How can a small protein grip a helical surface where leucine and valine side chains lie among glutamates, lysines and arginine? It has to cover the nonpolar patches while leaving the charged groups either a partner or access to water. The target here is a four helix bundle protein from the PVC group, and the binders are a ranked series of variants of an 80-residue minibinder. Nothing was measured in an assay: structures and effects on binding alike are a model's predictions.

Target sequence: MGQARKREDRTWDLEERLLEYSAEVVKLTEKLPKTRAGNHVGGQLLRSGTSSYLNHGEAEGAESRRDFVHKMGVCLKELRESLRALRLIERVPLMDPPSAVRPLLQETDELIRIFRTSIRTAQAKLDRGDDDSHEADRS

Starting binder: SELEARQLASARNAFFAMIELYLDKTPPGQQFSQAELRRLIIRILRSGGVVDALTDEVLERAFDEVYEEAEEALRRKRGQ

Structure prediction before any mutation:
């Protein structure tokens, strides 16, 4: 049976999920009004929502656990900015119906939780084994 | 076609927004090359289904044109 298995690397799955997220951000911003507010908030969302995909690629190349935590923190910051922009789009509103943002709001919140958990896990390993630097040797 | 023209205009607007903000906010030592950025941004647009009527050749040309426009706009914003 033709089952493709990719269960060994959660980072690989997260990359694809971030690409899909970025694509949904682009689609949503295409629907915003061509007004000053729509253009301004749309531009901010477009930047922050696509940056998490780009910056996650840099985290995959991290050279230490401390570097990984830092780079994942950048992604988390961008996702939180995206969440704030999406909430504004709903509240003003900048979309009709305003509820059209809710699937993307939900996904943003889920991605924030994933990044927080990843960072917390990596930070706990730093605290347990190495305060200053983290080399390839794992304890 | 009408669809192609609409999608091209939308793509150019998206390119400008993403490129200008990227170049403005990303330290030069951390920036993707123009070719790498082109590939990634077009991949995002393709995944969103917002440019299905356009060929890669049209998108790449539009990207490169907008990239130059964004660089010039940023230079002027920063005091020429």
């Amino acid at each position: 049976m033709g089952q493709a298995r990719k269960r060994e690397d959660r980072t690989w799955d997260l990359e694809e999920r971030l690409l899909e997220y970025s694509a949904e951000v682009v689609k949503l911003t295409e629907k915003l009004p061509k007004t000053r507010a729509g253009n301004h908030v749309g531009g901010q969302l477009l930047r922050s929502g696509t940056s998490s995909y780009l910056n996650h690629g840099e985290a995959e190349g991290a050279e230490s656990r401390r570097d990984f935590v830092h780079k994942m923190g950048v992604c988390l910051k961008e996702l939180r900015e995206s969440l704030r922009a999406l909430r504004l789009i709903e509240r003003v509103p900048l979309m009709d119906p305003p509820s059209a943002v809710r699937p993307l709001l939900q996904e943003t919140d889920e991605l924030i939780r994933i990044f927080r958990t990843s960072i917390r896990t990596a930070q706990a390993k730093l605290d347990r084994g190495d305060d200053d630097s983290h080399e390839a040797d794992r304890s | 076609s009408e669809l192609e023209a609409r999608q091209l205009a939308s793509a150019r607007n998206a390119f400008f927004a993403m490129i200008e903000l990227y170049l403005d906010k990303t330290p030069p030592g951390q920036q993707f090359s123009q070719a790498e950025l082109r590939r990634l941004i077009i991949r995002i647009l393709r995944s969103g289904g917002v440019v299905d009527a356009l060929t890669d050749e049209v998108l790449e040309r539009a990207f490169d044109e907008v990239y130059e426009e964004a660089e010039e706009a940023l230079r002027r914003k920063r005091g020429q």

Problem 1. The binder's Lys25, in helix 1, has no steady target contact, while its Leu40, in helix 2, rests against target Leu54. What follows from the replacements K25H and L40S?

Solution. Predicted affinity is about the same, so the starting design stays. His25 also finds no lasting partner, and Ser40 only grazes Leu54, suggesting that this leucine pairing contributes little.

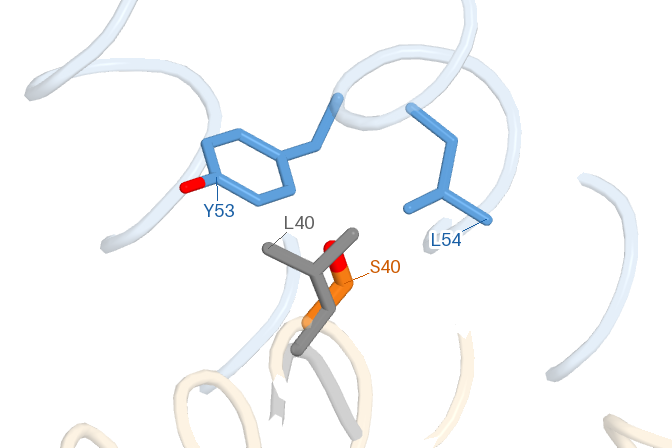
L40S is shown near target Tyr53 and Leu54, with the old side chain gray, the new one orange and target residues blue. Here and below, any dashes link polar atoms that lie close in one sampled model; the text follows the consensus of the predictions, so the two can differ.

Problem 2. Binder Leu21, in helix 1, lies against target Arg47. How does L21H fare?

Solution. It is predicted to strengthen binding greatly and gives the best design so far. His21 keeps the Arg47 contact and also meets target Glu78, forming a hydrogen bond. Elsewhere, binder Arg43 gains a salt bridge to target Glu16. A ring that can both pack and hydrogen-bond probably suits this charged patch better than leucine does.

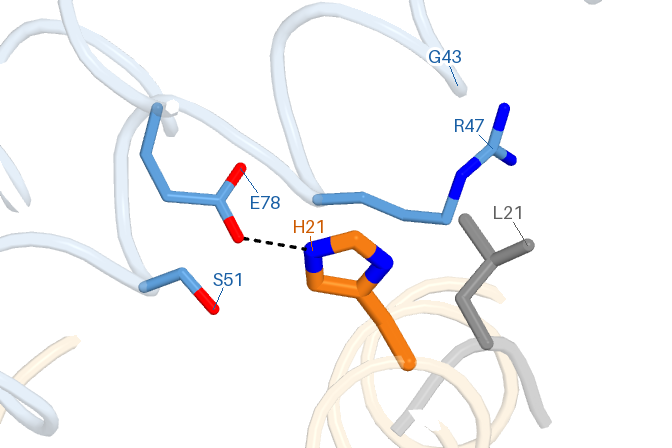
L21H is shown with target Arg47, Ser51 and Glu78.

Problem 3. Gln30, in a binder loop, hydrogen-bonds to target Lys71. What does Q30R do?

Solution. The complex is predicted to be about as stable as before, and the replacement is not kept. Arg30 forms a salt bridge with target Asp67 instead, apparently trading one polar contact for another of similar worth.

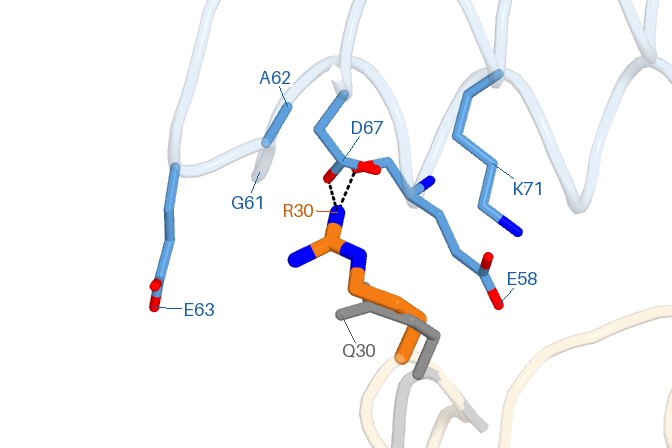
Q30R is shown with target Glu63, Asp67 and Lys71.

Problem 4. Binder Ser47, in helix 2, just reaches target Leu19 and Ala23. What is the effect of S47K?

Solution. Predicted affinity is higher, and S47K is carried forward. Lys47 lies against target Glu20 and Ala23 and forms salt bridges with Glu16 and Glu20, while binder Arg43 loses its bridge to Glu16. Better reach, complementary charge or both may account for the gain.

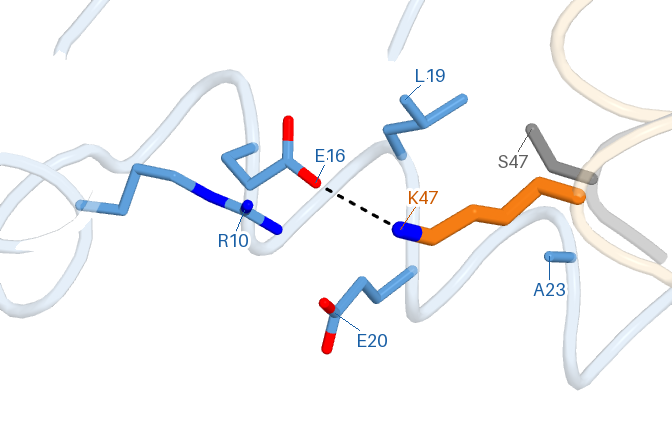
S47K is shown with target Glu16, Leu19, Glu20 and Ala23.

Problem 5. Binder Gln30 now only brushes target Glu58 and Lys71, and binder Lys47 pairs with target Glu16 and Glu20. What happens with Q30R and K47I together?

Solution. Predicted binding hardly changes, and neither is kept. Arg30 bridges to target Glu63 and Asp67 but sits against the like-charged Lys71. Ile47 contacts target Leu19 and Ala23. Binder Arg43 loses a hydrogen bond to target Tyr53, and binder Ile44 loses contact with target Thr50. The new packing or loop contacts may offset the missing lysine salt bridges.

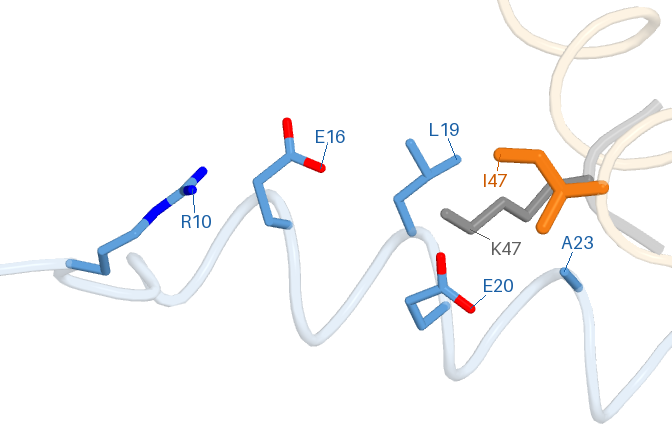
K47I is shown with target Glu16, Leu19, Glu20 and Ala23.

Problem 6. Binder Lys25 lightly touches target Glu78. Does reversing its charge with K25E matter?

Solution. Predicted affinity stays about level, so lysine remains. Glu25 only grazes target Lys77, and the position is probably too peripheral for its charge to count.

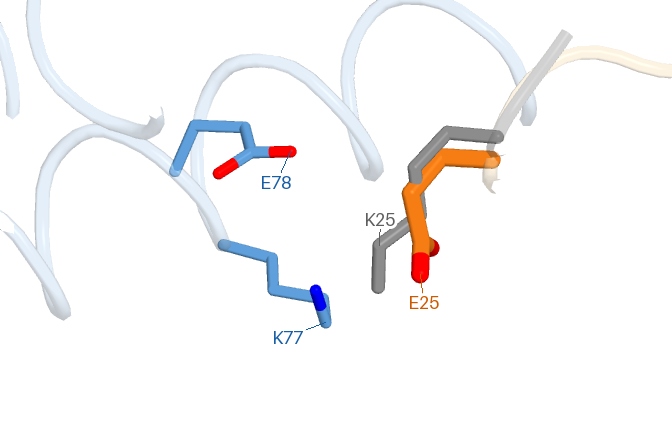
K25E is shown with target Lys77 and Glu78.

Problem 7. Binder Met18, in helix 1, nestles against target Leu46 and Thr50. How does M18F compare?

Solution. It is predicted to destabilize the complex severely and is dropped. Phe18 touches the same residues, while binder Arg43 loses its hydrogen bond to target Tyr53. These contacts hardly explain so large an effect, though a rigid ring may fit poorly where flexible methionine can adapt.

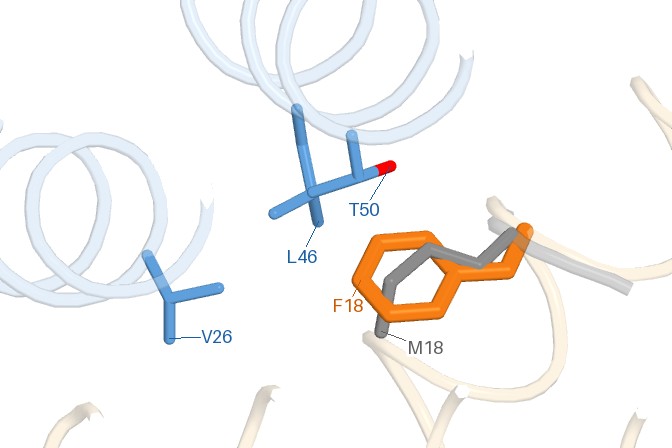
M18F is shown with target Val26, Leu46 and Thr50.

Problem 8. Binder Leu37, in helix 2, leans on target Leu54. What comes of L37R?

Solution. There is little change in predicted affinity, and leucine stays. Arg37 forms a salt bridge with target Glu58. Binder Pro27 meets target His70, and binder Gly29 and Gln31 gain backbone hydrogen bonds to target Lys71 and Glu58, respectively. The added contacts may only repay the lost packing and the cost of shedding water.

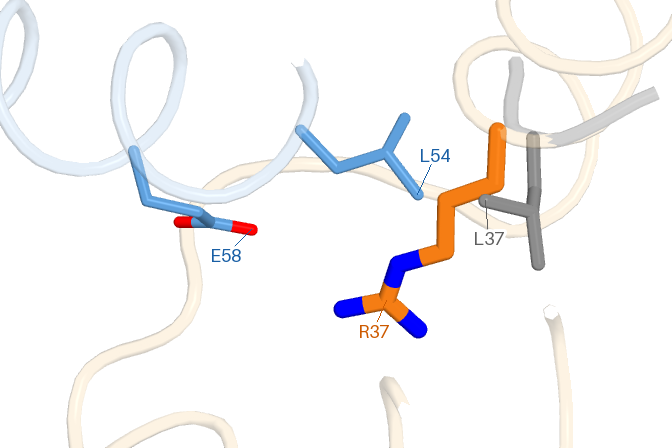
L37R is shown with target Leu54 and Glu58.

Problem 9. Binder Gln30 skims target Glu58 and Lys71, while binder Arg43, in helix 2, rests on target Leu19 and hydrogen-bonds to Tyr53. What do Q30D and R43D do together?

Solution. The pair is predicted to leave binding much as it was and is set aside. Asp30 forms a salt bridge with Lys71, and Asp43 scarcely reaches Leu19. Either the arginine's contacts are dispensable or the new bridge compensates.

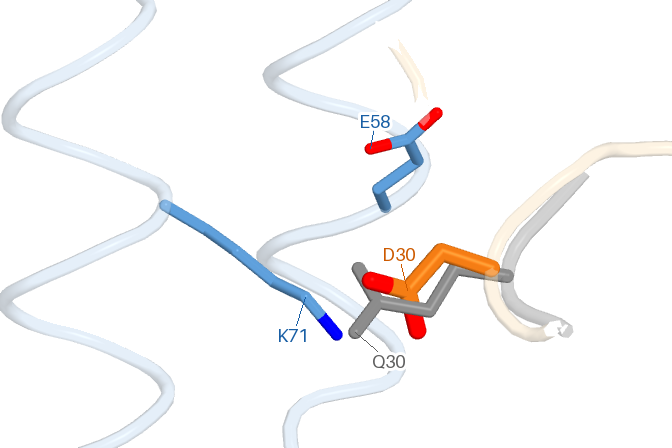
Q30D is shown with target Glu58 and Lys71.

Problem 10. Starting again from binder Arg43, with its contacts to target Leu19 and Tyr53, what does R43Y do?

Solution. Predicted affinity is far lower, so arginine stays. Tyr43 still meets Leu19 but makes no hydrogen bond to Tyr53. Binder Ile44 also leaves target Thr50, and binder Lys47 loses its bridge to target Glu16. Since aspartate was tolerated in the previous trial, disturbance by the bulky ring seems a likelier cause than the missing hydrogen bond alone.

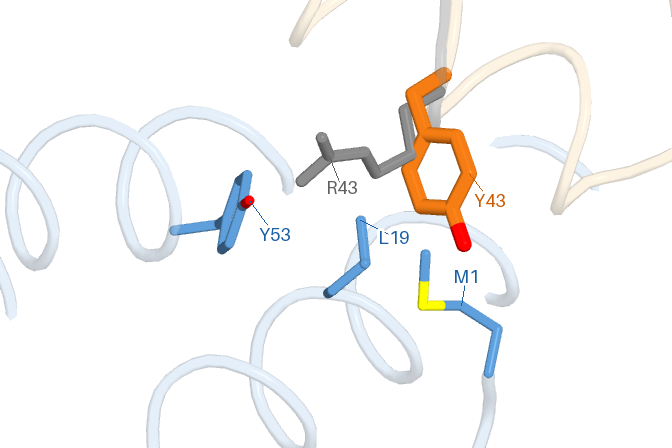
R43Y is shown with target Leu19 and Tyr53.

Problem 11. Binder Gln30 is in faint contact with target Glu58 and Lys71, and binder Leu37 sits on target Leu54. How do Q30W and L37W fare?

Solution. Together they are predicted to weaken binding sharply, and both are discarded. Trp30 lies against Lys71 and Trp37 against Leu54, but binder Tyr22 loses its own packing there. Crowding around Leu54 is plausible, although this trial cannot separate the two replacements.

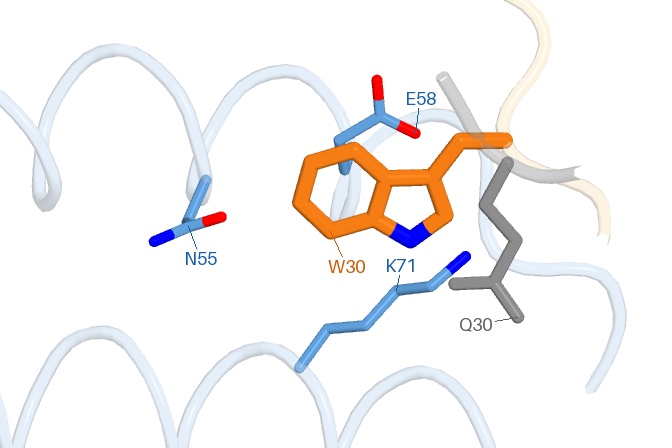
Q30W is shown with target Asn55, Glu58 and Lys71.

Problem 12. Binder Ser10, in helix 1, hydrogen-bonds to target Glu30. What does S10T change?

Solution. Predicted stability is essentially unchanged, and serine is retained. Thr10 keeps the hydrogen bond and adds packing against the glutamate, while binder Val50 loses contact with it. The hydroxyl common to both residues probably does the same job.

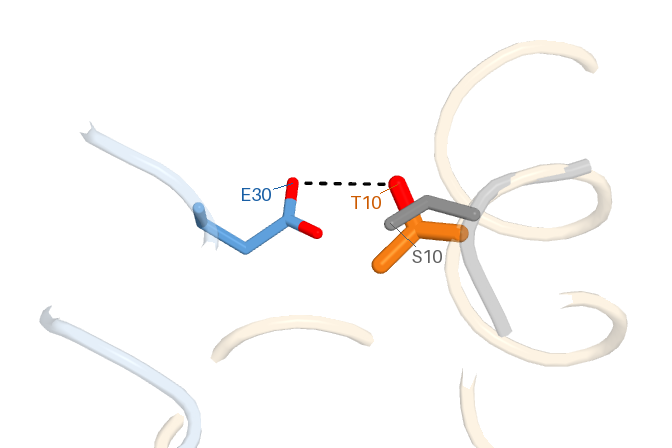
S10T is shown with target Glu30.

Problem 13. Binder Leu37 contacts target Leu54, and binder Lys47 engages target Glu16, Glu20 and Ala23. What results from L37E with K47L?

Solution. This pair is predicted to destabilize the complex greatly and is not kept. Glu37 has no steady partner, and Leu47 rests on target Leu19 without salt bridges. The links from binder Arg43 to target Tyr53 and from binder Ile44 to target Thr50 also disappear. Trial 5 tolerated similar losses, so an acid near target Glu58 may be the trouble, but neither replacement was tried alone.

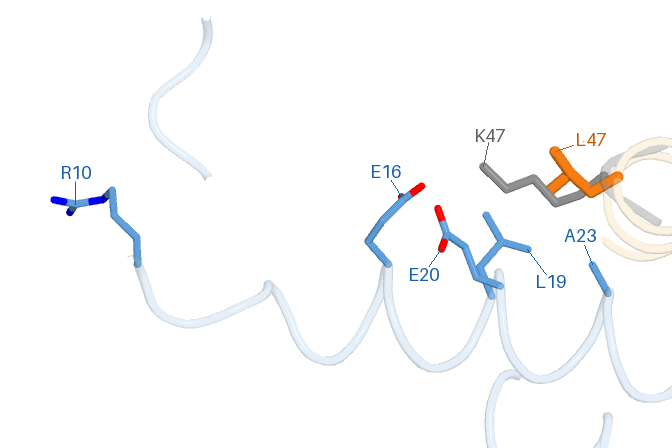
K47L is shown with target Glu16, Leu19, Glu20 and Ala23.

Problem 14. Val50, in a binder loop, lies against target Val26 and Glu30. How does V50I compare?

Solution. Predicted affinity is similar, so valine stays. Ile50 touches the same residues, and its extra carbon seems to add nothing useful.

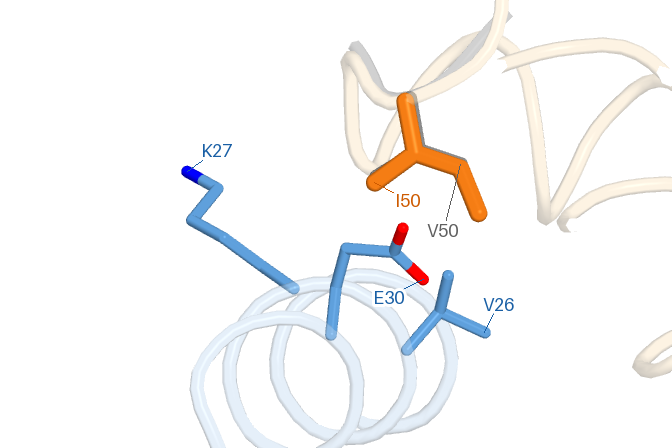
V50I is shown with target Val26, Lys27 and Glu30.

Problem 15. Binder Tyr22, in helix 1, contacts target Leu54 and hydrogen-bonds to Glu58. The binder's loop residue Phe32 covers target Leu54 and Gly57. What do Y22F and F32Y do?

Solution. They make little difference to predicted binding and are left behind. Phe22 loses the hydrogen bond and only brushes Leu54, whereas Tyr32 packs against Leu54 and hydrogen-bonds to its backbone. The loss and gain may cancel.

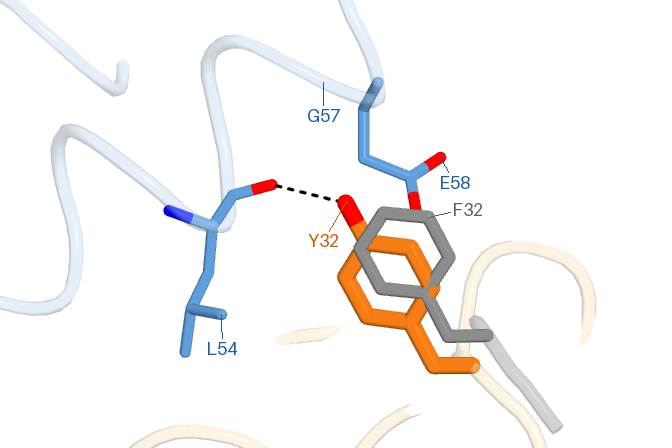
F32Y is shown with target Leu54, Gly57 and Glu58.

Problem 16. Binder Ile44, in helix 2, sits among target Ser22, Thr50 and Tyr53. What is the effect of I44V?

Solution. The complex is predicted to be about equally stable, and isoleucine remains. Val44 keeps Ser22 and Tyr53 and exchanges Thr50 for target Leu19. Binder Phe32 gains a backbone hydrogen bond to target Glu58, while binder Arg43 loses its bond to Tyr53. The site appears to accept either branched side chain.

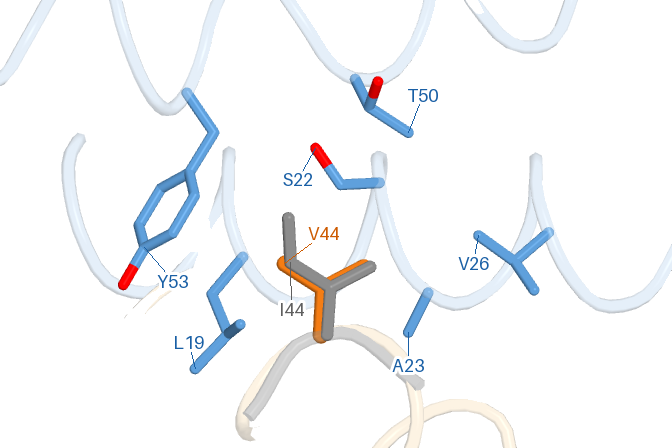
I44V is shown with target Leu19, Ser22, Thr50 and Tyr53.

Problem 17. Binder Gln30 still grazes target Glu58 and Lys71. What does Q30R alone do, now that the best design so far carries Lys47?

Solution. Predicted affinity again holds about steady, and glutamine stays. Arg30 hydrogen-bonds to the backbone of target Gly61 and bridges to Glu63. Repulsion from nearby Lys71, or competition from water, may offset these contacts.

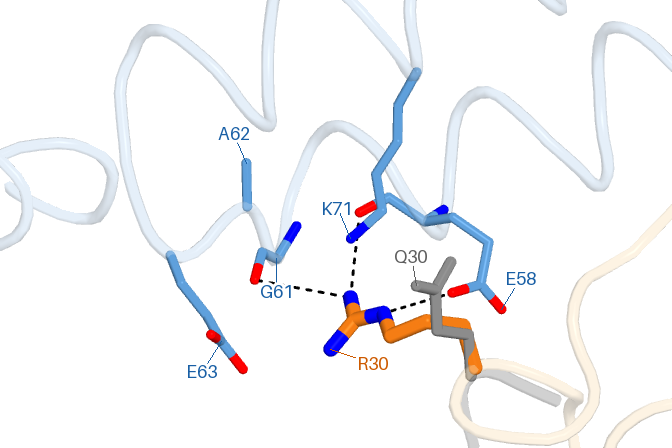
Q30R is shown with target Gly61, Glu63 and Lys71.

Problem 18. Binder Ala17, in helix 1, scarcely reaches target Leu46 and Arg47, and binder Phe32 lies over target Leu54 and Gly57. What follows from A17Q with F32K?

Solution. The pair is predicted to stabilize the complex, and both replacements are kept. Gln17 packs against Leu46 and Arg47 and hydrogen-bonds to the arginine. Lys32 hydrogen-bonds to the Leu54 backbone and forms a salt bridge with target Glu58, though binder Tyr22 loses its packing on Leu54. Both new residues plausibly complement their charged neighbours, but their shares of the gain are unknown.

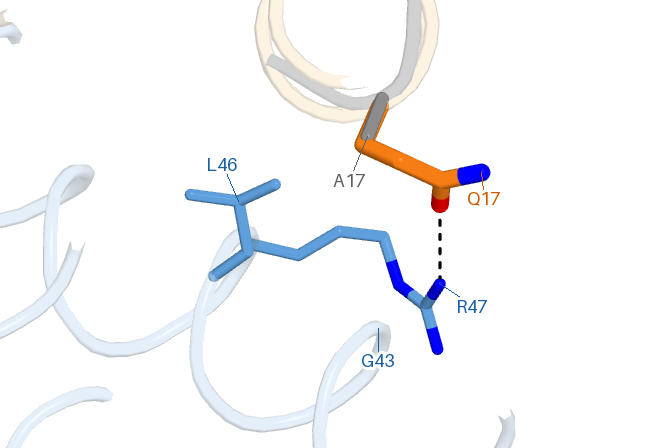
A17Q is shown with target Gly43, Leu46 and Arg47.

The best design overall carries A17Q, L21H, F32K and S47K, and its predicted affinity is far higher than that of the start. Its interface is modelled with confidence.

Final binder: SELEARQLASARNAFFQMIEHYLDKTPPGQQKSQAELRRLIIRILRKGGVVDALTDEVLERAFDEVYEEAEEALRRKRGQ

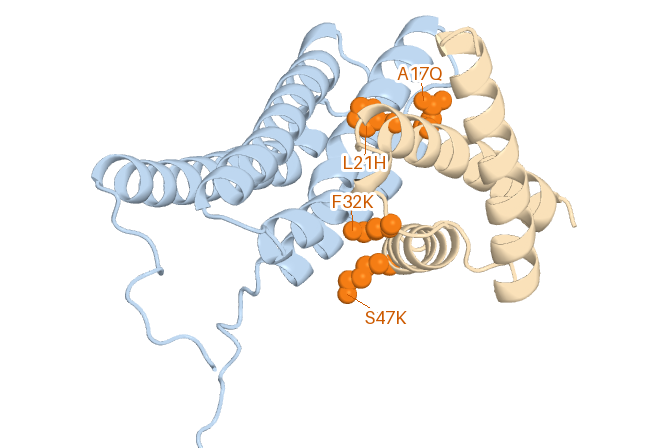
The whole final complex is shown with the target pale blue, the binder pale orange and the side chains that differ from the start as orange spheres.

The predictions favor a binder with an aliphatic centre. Its Met18 meets target Thr50, its Ile44 sits among target Ser22, Thr50 and Tyr53, its Leu45 and Val50 cover target Val26, and its Leu37, Leu40 and Ile41 gather around target Leu54. Isoleucine and valine appear interchangeable at binder positions 44 and 50.

Around that centre, they favor polar side chains that reach the target's charges. The clearest case is binder His21, beside target Arg47 and hydrogen-bonded to target Ser51 and Glu78. Binder position 47 prefers lysine, paired with target Glu20, over serine, although isoleucine served about as well alongside Q30R. Binder Gln17 and Lys32 are favored as a pair, facing target Arg47 and Glu58, and either serine or threonine at binder position 10 supplies a hydroxyl for target Glu30.

The predictions argue against phenylalanine at binder position 18, tyrosine at 43, and the combinations Q30W with L37W and L37E with K47L. New salt bridges from binder positions 30 and 37 bring no clear predicted gain, so each added contact has to be weighed against what it displaces.